Nanobody variants against a YdhG-like domain-containing protein

An aspartate stands out on this face of the YdhG-like domain-containing protein from Actinomycetes, a charged residue on helices that otherwise offer a lot of alanine and valine. The binder is a 119-residue nanobody, numbered sequentially along its chain, not by an antibody scheme. All structures and binding changes here are computed, and none has been checked by measurement.

Target sequence: MTEVTEYVASLTGPERDLVARLLDRARALVPGVEEGTSYGMAAFRHRGRPLVAVAVGSRGCTAYPFSSDVTAAVLATPDGFDATKGGIRFTADHPLPDAAFDALVAGRRAEIDAALDRVRG

Starting nanobody: EVQLVESGGGLVQPGGSLTLSCAASGFIFSYSPRAWYRQAPGKKRELVAGILSDGTTFYMDSVKGRFTISRDNAKNSVYLQMNSLRAEDTAVYYCATSRERDDRLPPVWGQGTLVTVSS

Computed backbone of the complex, before any changes:
């Protein structure tokens, strides 16, 4: 499955290199992460659950951890990024810092693991 | 209205330990996600650890295995236990929380507490 890889290859705008770099960070942070589709977006998946997506829209990019709790924890950054219910908006001119993106991935992975581990008990 | 107050910072030797505390006052939902950030001289403020509404914790790689975030809902407080401290952990540490379920409101920050790791 190559949905995330193909999505990045399809990008032609000024955000392509930033989005590619962020998604490469997710691969490094979660070895063996799966590529797929979640909520109509190319997304990384972890243990069968949506982990993270970075989507380019007409007004910029959004990083989605598929979790309002994780978004809320990371939105405490002092840089003043705008949010939707499920993600943090950014642009090439005001990029999401690598550390903030890493926090989204780390938080969502921990959320997935905790939820699945409780079900297995 | 909502206020966060950090405490517990100080001077510590490399390899040492500190416990930071963050007390919340005012009207706040005690299960809101909380996070610890730090800002080293000349650097941007960065997240180091977070705790989600269900108690799930997560850590950035630079502190994983050395730092532990925890919460005491009865005291409306969040803690950061810092062990095996290194010079690069020197920073002003801030706690932060989102406001309840409306993530569009700006987060609440504390004033910061200085941690200095020096021999």
């Amino acid at each position: 499955m190559t949905e995330v890889t193909e999505y990045v290859a399809s990008l032609t705008g000024p955000e392509r290199d930033l989005v590619a770099r962020l998604l490469d960070r997710a691969r490094a942070l979660v070895p063996g992460v799966e590529e797929g589709t979640s909520y109509g977006m190319a997304a990384f998946r972890h243990r069968g659950r949506p982990l993270v997506a970075v989507a380019v829209g007409s007004r910029g990019c959004t990083a989605y951890p598929f979790s309002s709790d994780v978004t809320a924890a990371v939105l405490a950054t002092p840089d003043g990024f705008d949010a939707t219910k499920g993600g943090i908006r950014f642009t090439a001119d005001h990029p999401l810092p690598d550390a903030a993106f890493d926090a989204l991935v780390a938080g969502r992975r921990a959320e997935i693991d905790a939820a699945l581990d409780r079900v297995r008990g | 209205e909502v206020q966060l107050v950090e405490s517990g910072g100080g001077l510590v030797q490399p390899g040492g330990s500190l416990t930071l505390s963050c007390a919340a006052s005012g009207f706040i939902f005690s299960y809101s996600p909380r996070a610890w950030y730090r800002q080293a001289p000349g650097k941007k403020r960065e997240l180091v650890a977070g705790i989600l509404s269900d108690g799930t914790t997560f850590y950035m790689d630079s502190v994983k295995g050395r730092f532990t975030i925890s919460r005491d809902n009865a005291k409306n407080s969040v803690y950061l236990q810092m062990n095996s401290l290194r010079a690069e952990d020197t920073a002003v540490y801030y706690c932060a929380t989102s406001r309840e379920r409306d993530d569009r409101l700006p987060p609440v920050w504390g004033q910061g507490t200085l941690v200095t790791v020096s021999s």

In the starting model that aspartate, target D69, hydrogen-bonds with binder S53 and lies against binder P33 and L52. Binder F58 covers small helical residues nearby, and framework Y37 hydrogen-bonds to the target backbone. Each trial modifies the working design, meaning the best variant so far, and is compared with it. Replacements always refer to the binder.

Under P33Y/P107W, the first trial, predicted binding is far worse. P33 in CDR1 rests on target D69 and A73, and P107 in CDR3 on target A76, but the variant cannot be placed reliably. Large aromatic rings may not fit where compact prolines sit, though neither replacement can be blamed alone.

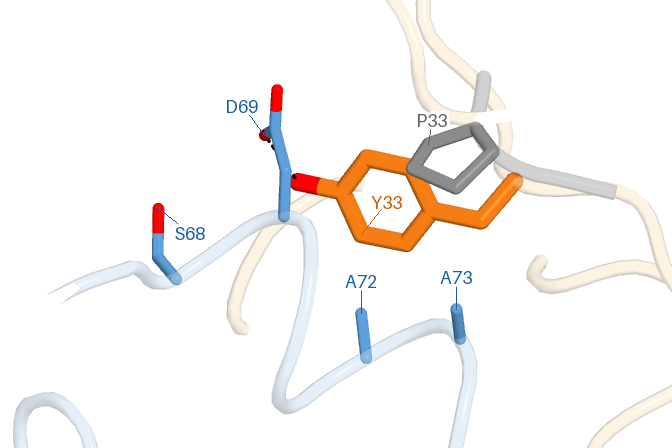
P33Y is shown with the old side chain gray, the new one orange, and target S68, D69, A72 and A73 blue. Here and below, any dashes link polar atoms that lie close in one sampled model; the description keeps to bonds found in a majority of the models.

With L52H/Y59G in place, modelled binding is much weaker than for the working design. In CDR2, L52 lies against target D69, V70 and E111, while Y59 only grazes target A106. No dependable complex emerges afterwards. A polar ring could spoil the leucine's packing, and glycine could loosen the backbone.

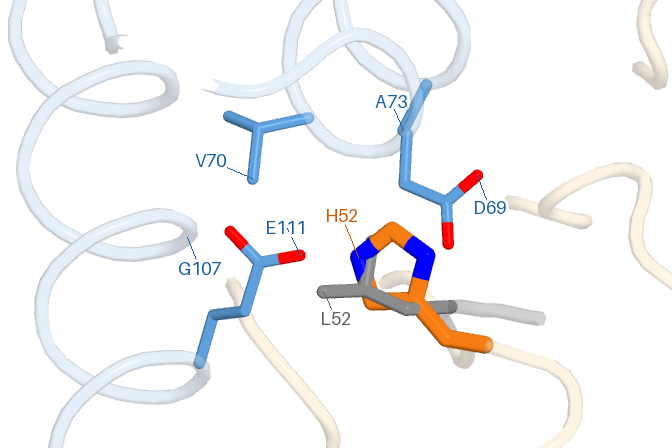
L52H is overlaid on the earlier pose, near target D69, V70 and E111.

Note that T57Y is expected to weaken the complex greatly. T57 just brushes target A110, yet the tyrosine variant has no convincing docked position. So faint a contact does not explain the size of the loss.

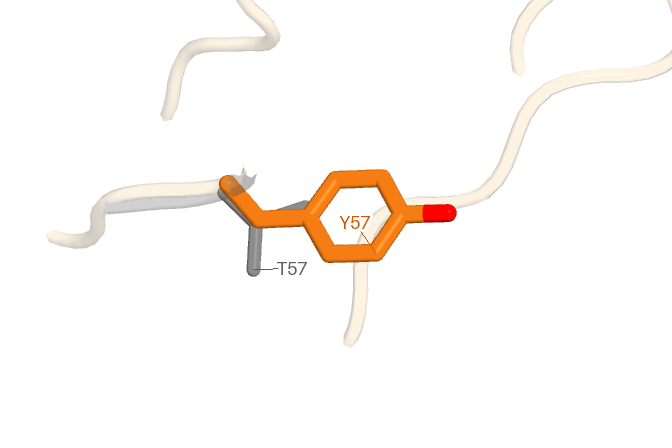
T57Y is shown with no target residue close enough to draw.

Carrying T97V/R99E, the binder is predicted to improve on the working design. Neither CDR3 position touches the target steadily, before or after, and binder W109 loses its contact with target P78, so the contacts do not account for the gain. Both replacements are carried forward.

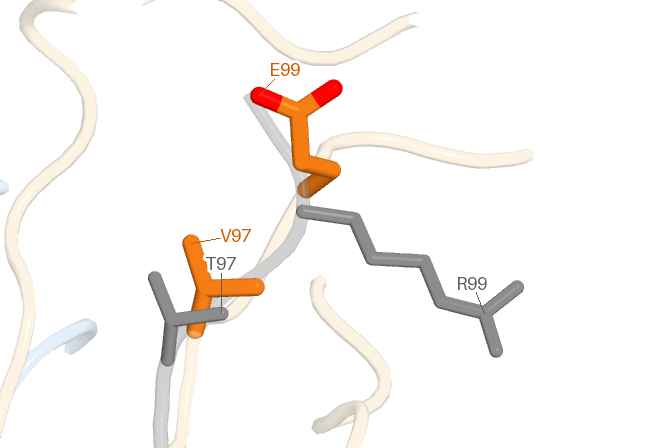
T97V/R99E is shown with no target residue in drawing range.

In the presence of D54N/S98Y, computed binding appears diminished. D54 has a salt bridge to target R118, whereas asparagine only skims target D69 and R118. S98 sits against target A72 and hydrogen-bonds to its backbone. Tyrosine reaches target A72 and L75 but gives up that bond, and binder P33 loses touch with A72. Either replacement could be responsible.

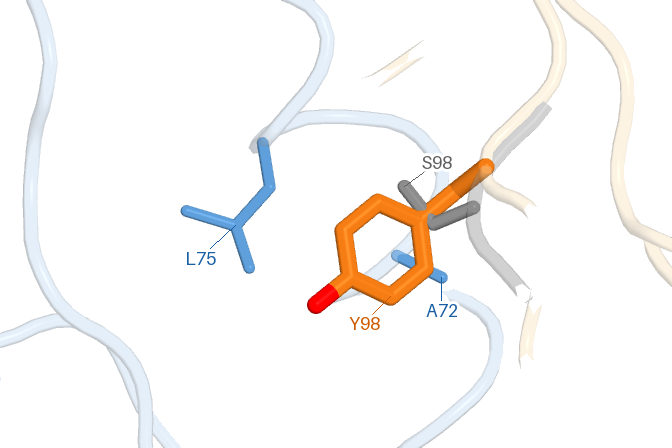
S98Y is shown beside target A72 and L75.

Under F58L/S98D, predicted binding is far worse. The F58 ring lies over target A73, A106 and G107, S98 bonds to the backbone of target A72, and the variant finds no reliable binding mode. Leucine may cover the shallow patch poorly, and aspartate, which normally cannot donate a side-chain hydrogen bond, may be a poor substitute for serine. This trial does not separate the two.

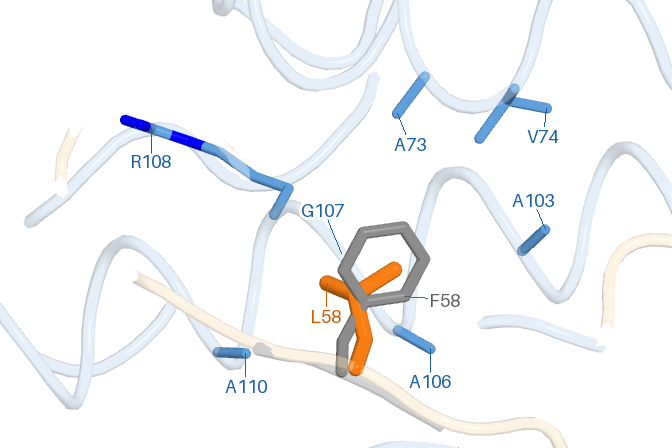
F58L is overlaid on the earlier pose, near target A73, V74, A106 and G107.

With L52I in place, binding is predicted to be much weaker than for the working design. Leucine's fit against target D69, V70 and E111 gives way to an uncertain complex. Isoleucine is just as large and hydrophobic but branches closer to the backbone, which suggests that shape matters here.

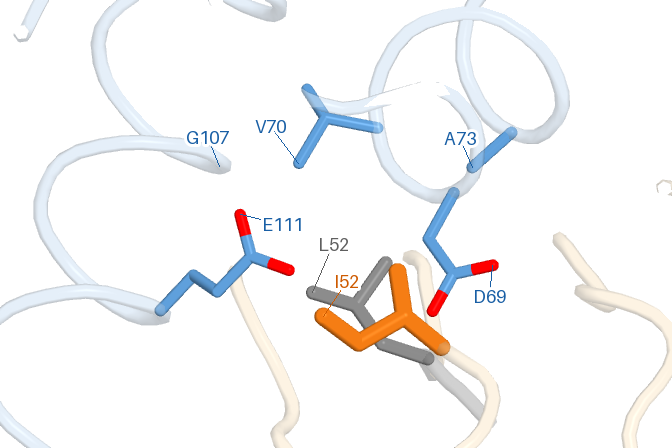
L52I is shown among target D69, V70, A73, G107 and E111.

D54T is expected to strengthen the complex. The salt bridge to target R118 disappears, and threonine makes only glancing contact with target D69. Removing a negative charge near D69 may be worth more than the bridge. Asparagine removes that charge too, so the earlier D54N/S98Y loss may owe more to the tyrosine. D54T joins the working design.

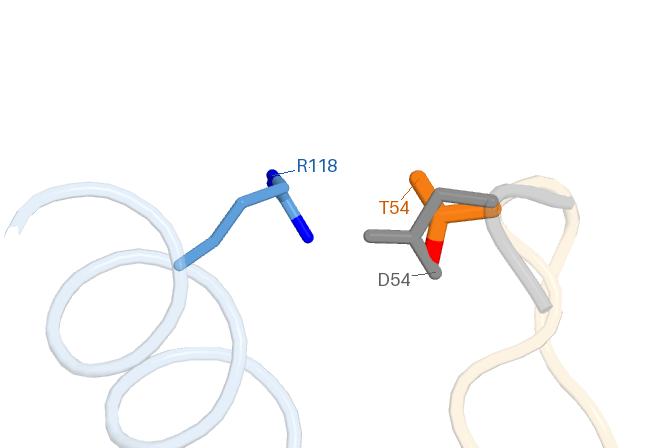
D54T is shown next to target R118.

Carrying L52R/T56K, the binder is severely impaired in predicted binding. L52 normally meets target D69, V70 and E111, and T56 rests on target A110 and A114, but this variant cannot be docked with confidence. Although acidic partners are nearby, long cationic side chains probably fit poorly at one or both positions.

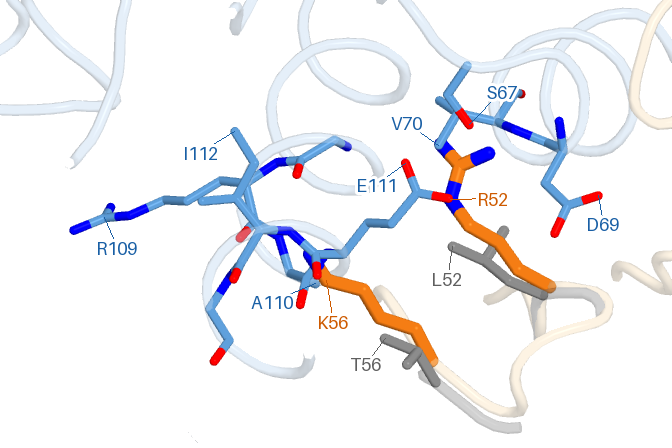
L52R/T56K is overlaid on the earlier pose, near target D69, V70, A110 and E111.

In the presence of V97T, modelled binding appears essentially unaffected. Neither side chain holds a steady target contact, though binder L105 gains a backbone hydrogen bond with target A83. Since this undoes half of T97V/R99E at no clear cost, R99E is the likelier source of that gain. The working design keeps V97.

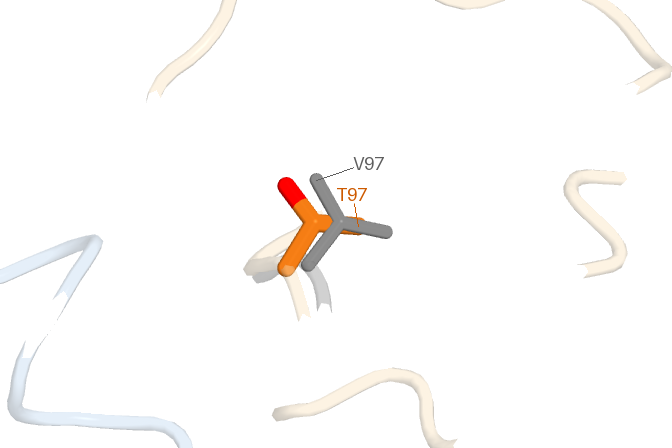
V97T is shown with no target residue near enough to include.

Under D103T, computed binding is worse. D103 in CDR3 only brushes target A83, T84 and K85, while threonine contacts target A72 and hydrogen-bonds to the backbone of target T84. Its neighbours pay for this: binder E100 leaves target K85 and approaches the like-charged target D69, binder R104 loses its salt bridge to target D82, and binder L105 comes off target T71. The local gain seems to be outweighed by a shift of the loop.

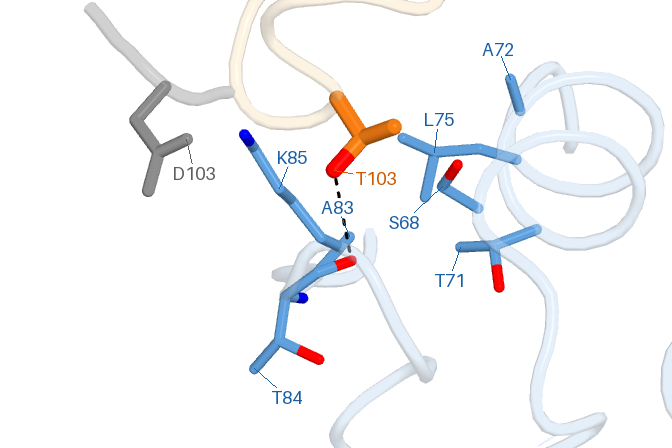
D103T is shown with the old binder overlaid on the new pose, near target A72, A83, T84 and K85.

With S98I in place, predicted binding is far weaker than for the working design. Isoleucine touches target A72 and A73 but cannot make serine's hydrogen bond to the A72 backbone. Binder L47 picks up target A73, but binder P33 loses target A72 and A73, and binder Y37 loses its bond to the backbone of target V74. The branched side chain may be wedging the surfaces apart.

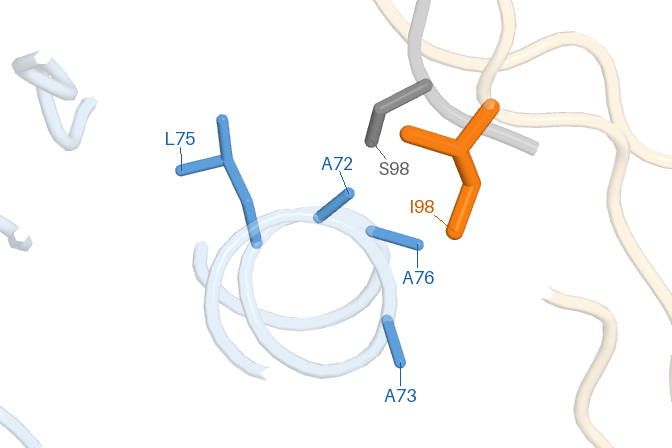
S98I is shown beside target A72, A73, L75 and A76.

Note that S53T is expected to weaken the complex. Threonine keeps serine's backbone and side-chain hydrogen bonding to target D69 and adds packing against it. The contacts show no obvious loss, though the extra methyl group might strain the geometry.

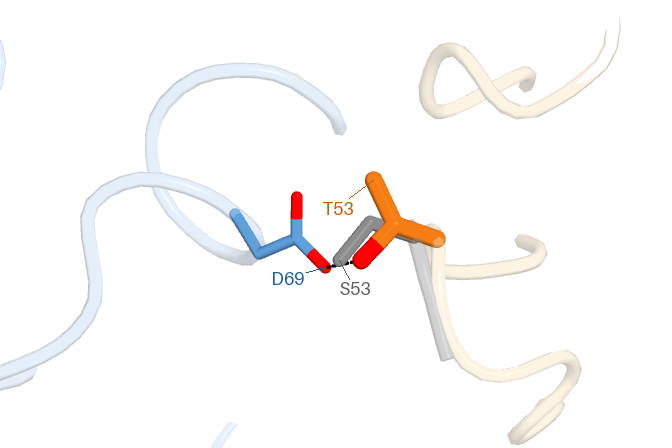
S53T is shown next to target D69.

Carrying P106Y, the binder is predicted to bind better than the working design. Proline has no lasting target contact, tyrosine lightly touches target L75, and neighbouring binder L105 gains a backbone-to-backbone hydrogen bond with target A83. Removing proline's constraint may let CDR3 settle better, but the same bond appears with V97T without benefit, so it is unlikely to be the whole reason. P106Y is carried forward.

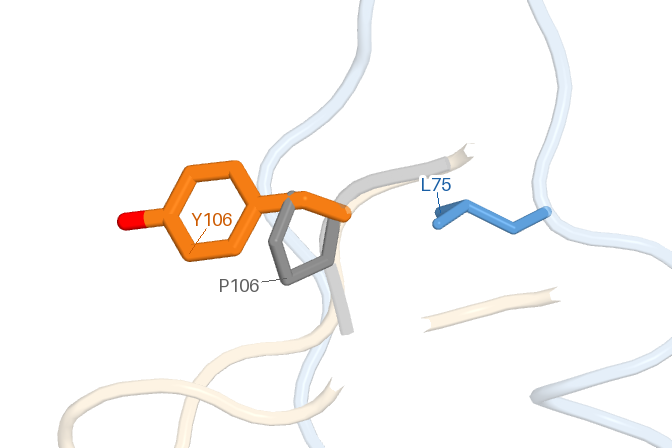
P106Y is shown near target L75.

In the presence of S53T/S98K, modelled binding appears diminished. T53 again keeps the hydrogen bonding to target D69 and presses against it. Lysine stays in contact with target A72 but lacks serine's bond to its backbone, and binder Y37 loses its bond to target V74. S53T is already unfavorable alone, so lysine's share is uncertain.

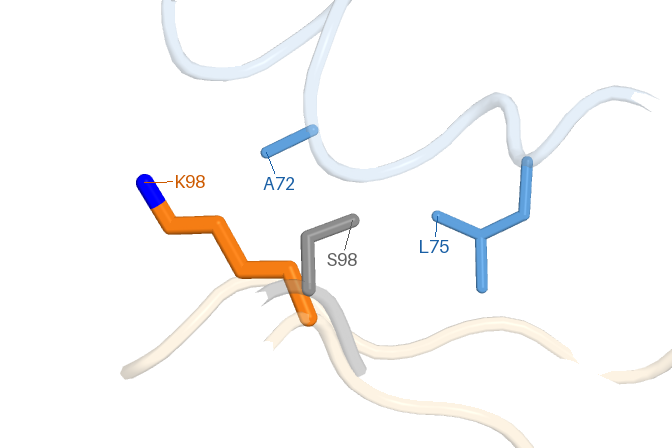
S98K is shown beside target A72 and L75.

Under S98F, predicted binding is worse. Phenylalanine still rests on target A72, but the hydrogen bond to that backbone is gone. As with the other replacements here, added bulk apparently cannot make up for a small, well-placed hydroxyl.

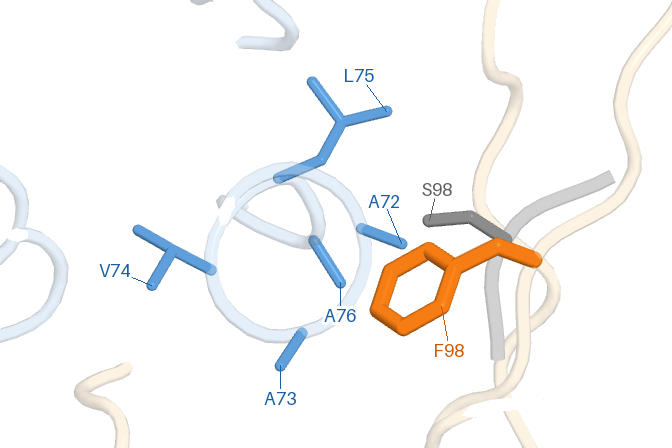
S98F is shown along target A72 to A76.

With F58T in place, computed binding is much weaker than for the working design. The ring that spans target A73, A106 and G107 is removed, and no trustworthy arrangement of the complex remains. Together with the leucine variant, this suggests that the alanine and glycine patch needs a broad, flat side chain.

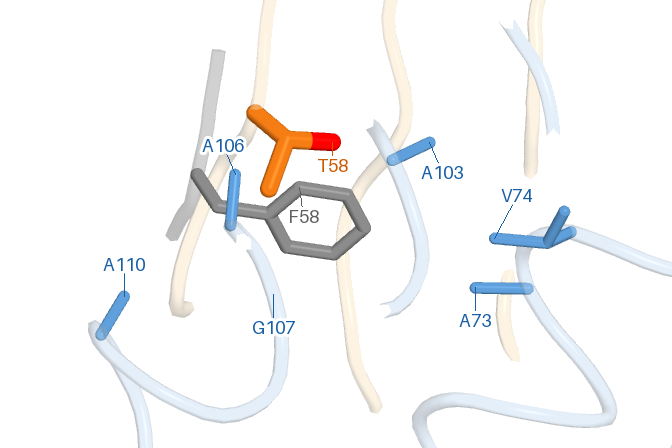
F58T is shown among target A73, V74, A103, A106, G107 and A110.

The best design of the series carries D54T/T97V/R99E/P106Y and is predicted to bind far better than the start.

Final sequence: EVQLVESGGGLVQPGGSLTLSCAASGFIFSYSPRAWYRQAPGKKRELVAGILSTGTTFYMDSVKGRFTISRDNAKNSVYLQMNSLRAEDTAVYYCAVSEERDDRLYPVWGQGTLVTVSS

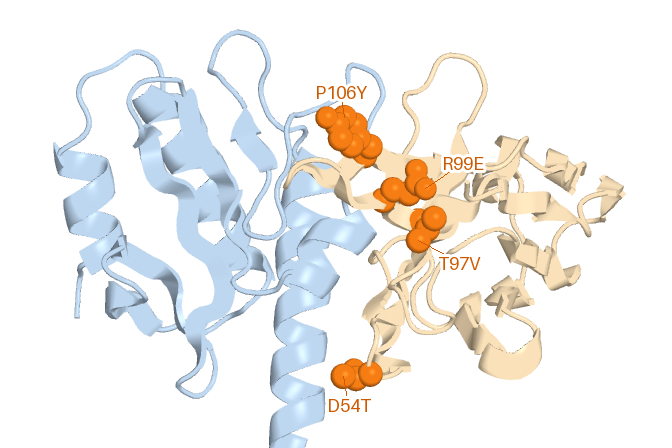
The whole final complex is shown with the target pale blue, the binder pale orange, and the side chains of D54T/T97V/R99E/P106Y as orange spheres.

For this target, the predictions favor a close fit to shallow helices, secured by hydrogen bonds. On the binder that means leucine at 52 against target D69, V70 and E111, serine at 53 bonded to target D69, phenylalanine at 58 over the alanine and glycine patch, and serine at 98 bonded to the backbone of target A72. Compact P33 and T56 complete the binder's packing, and its Y37 bonds to the backbone of target A73 and V74.

In CDR3, the favored model pairs binder E100 with target K85 and binder R104 with target D82, and lays binder L105 against target T71, L75 and A83, an arrangement that keeping binder D103 seems to support. The predicted gains come from the binder's margins: threonine at 54, tyrosine at 106 and probably glutamate at 99. The predictions argue against extra bulk at 53, 57 or 98, a different shape at 52, a smaller side chain at 58, and any new contact that costs its neighbours theirs.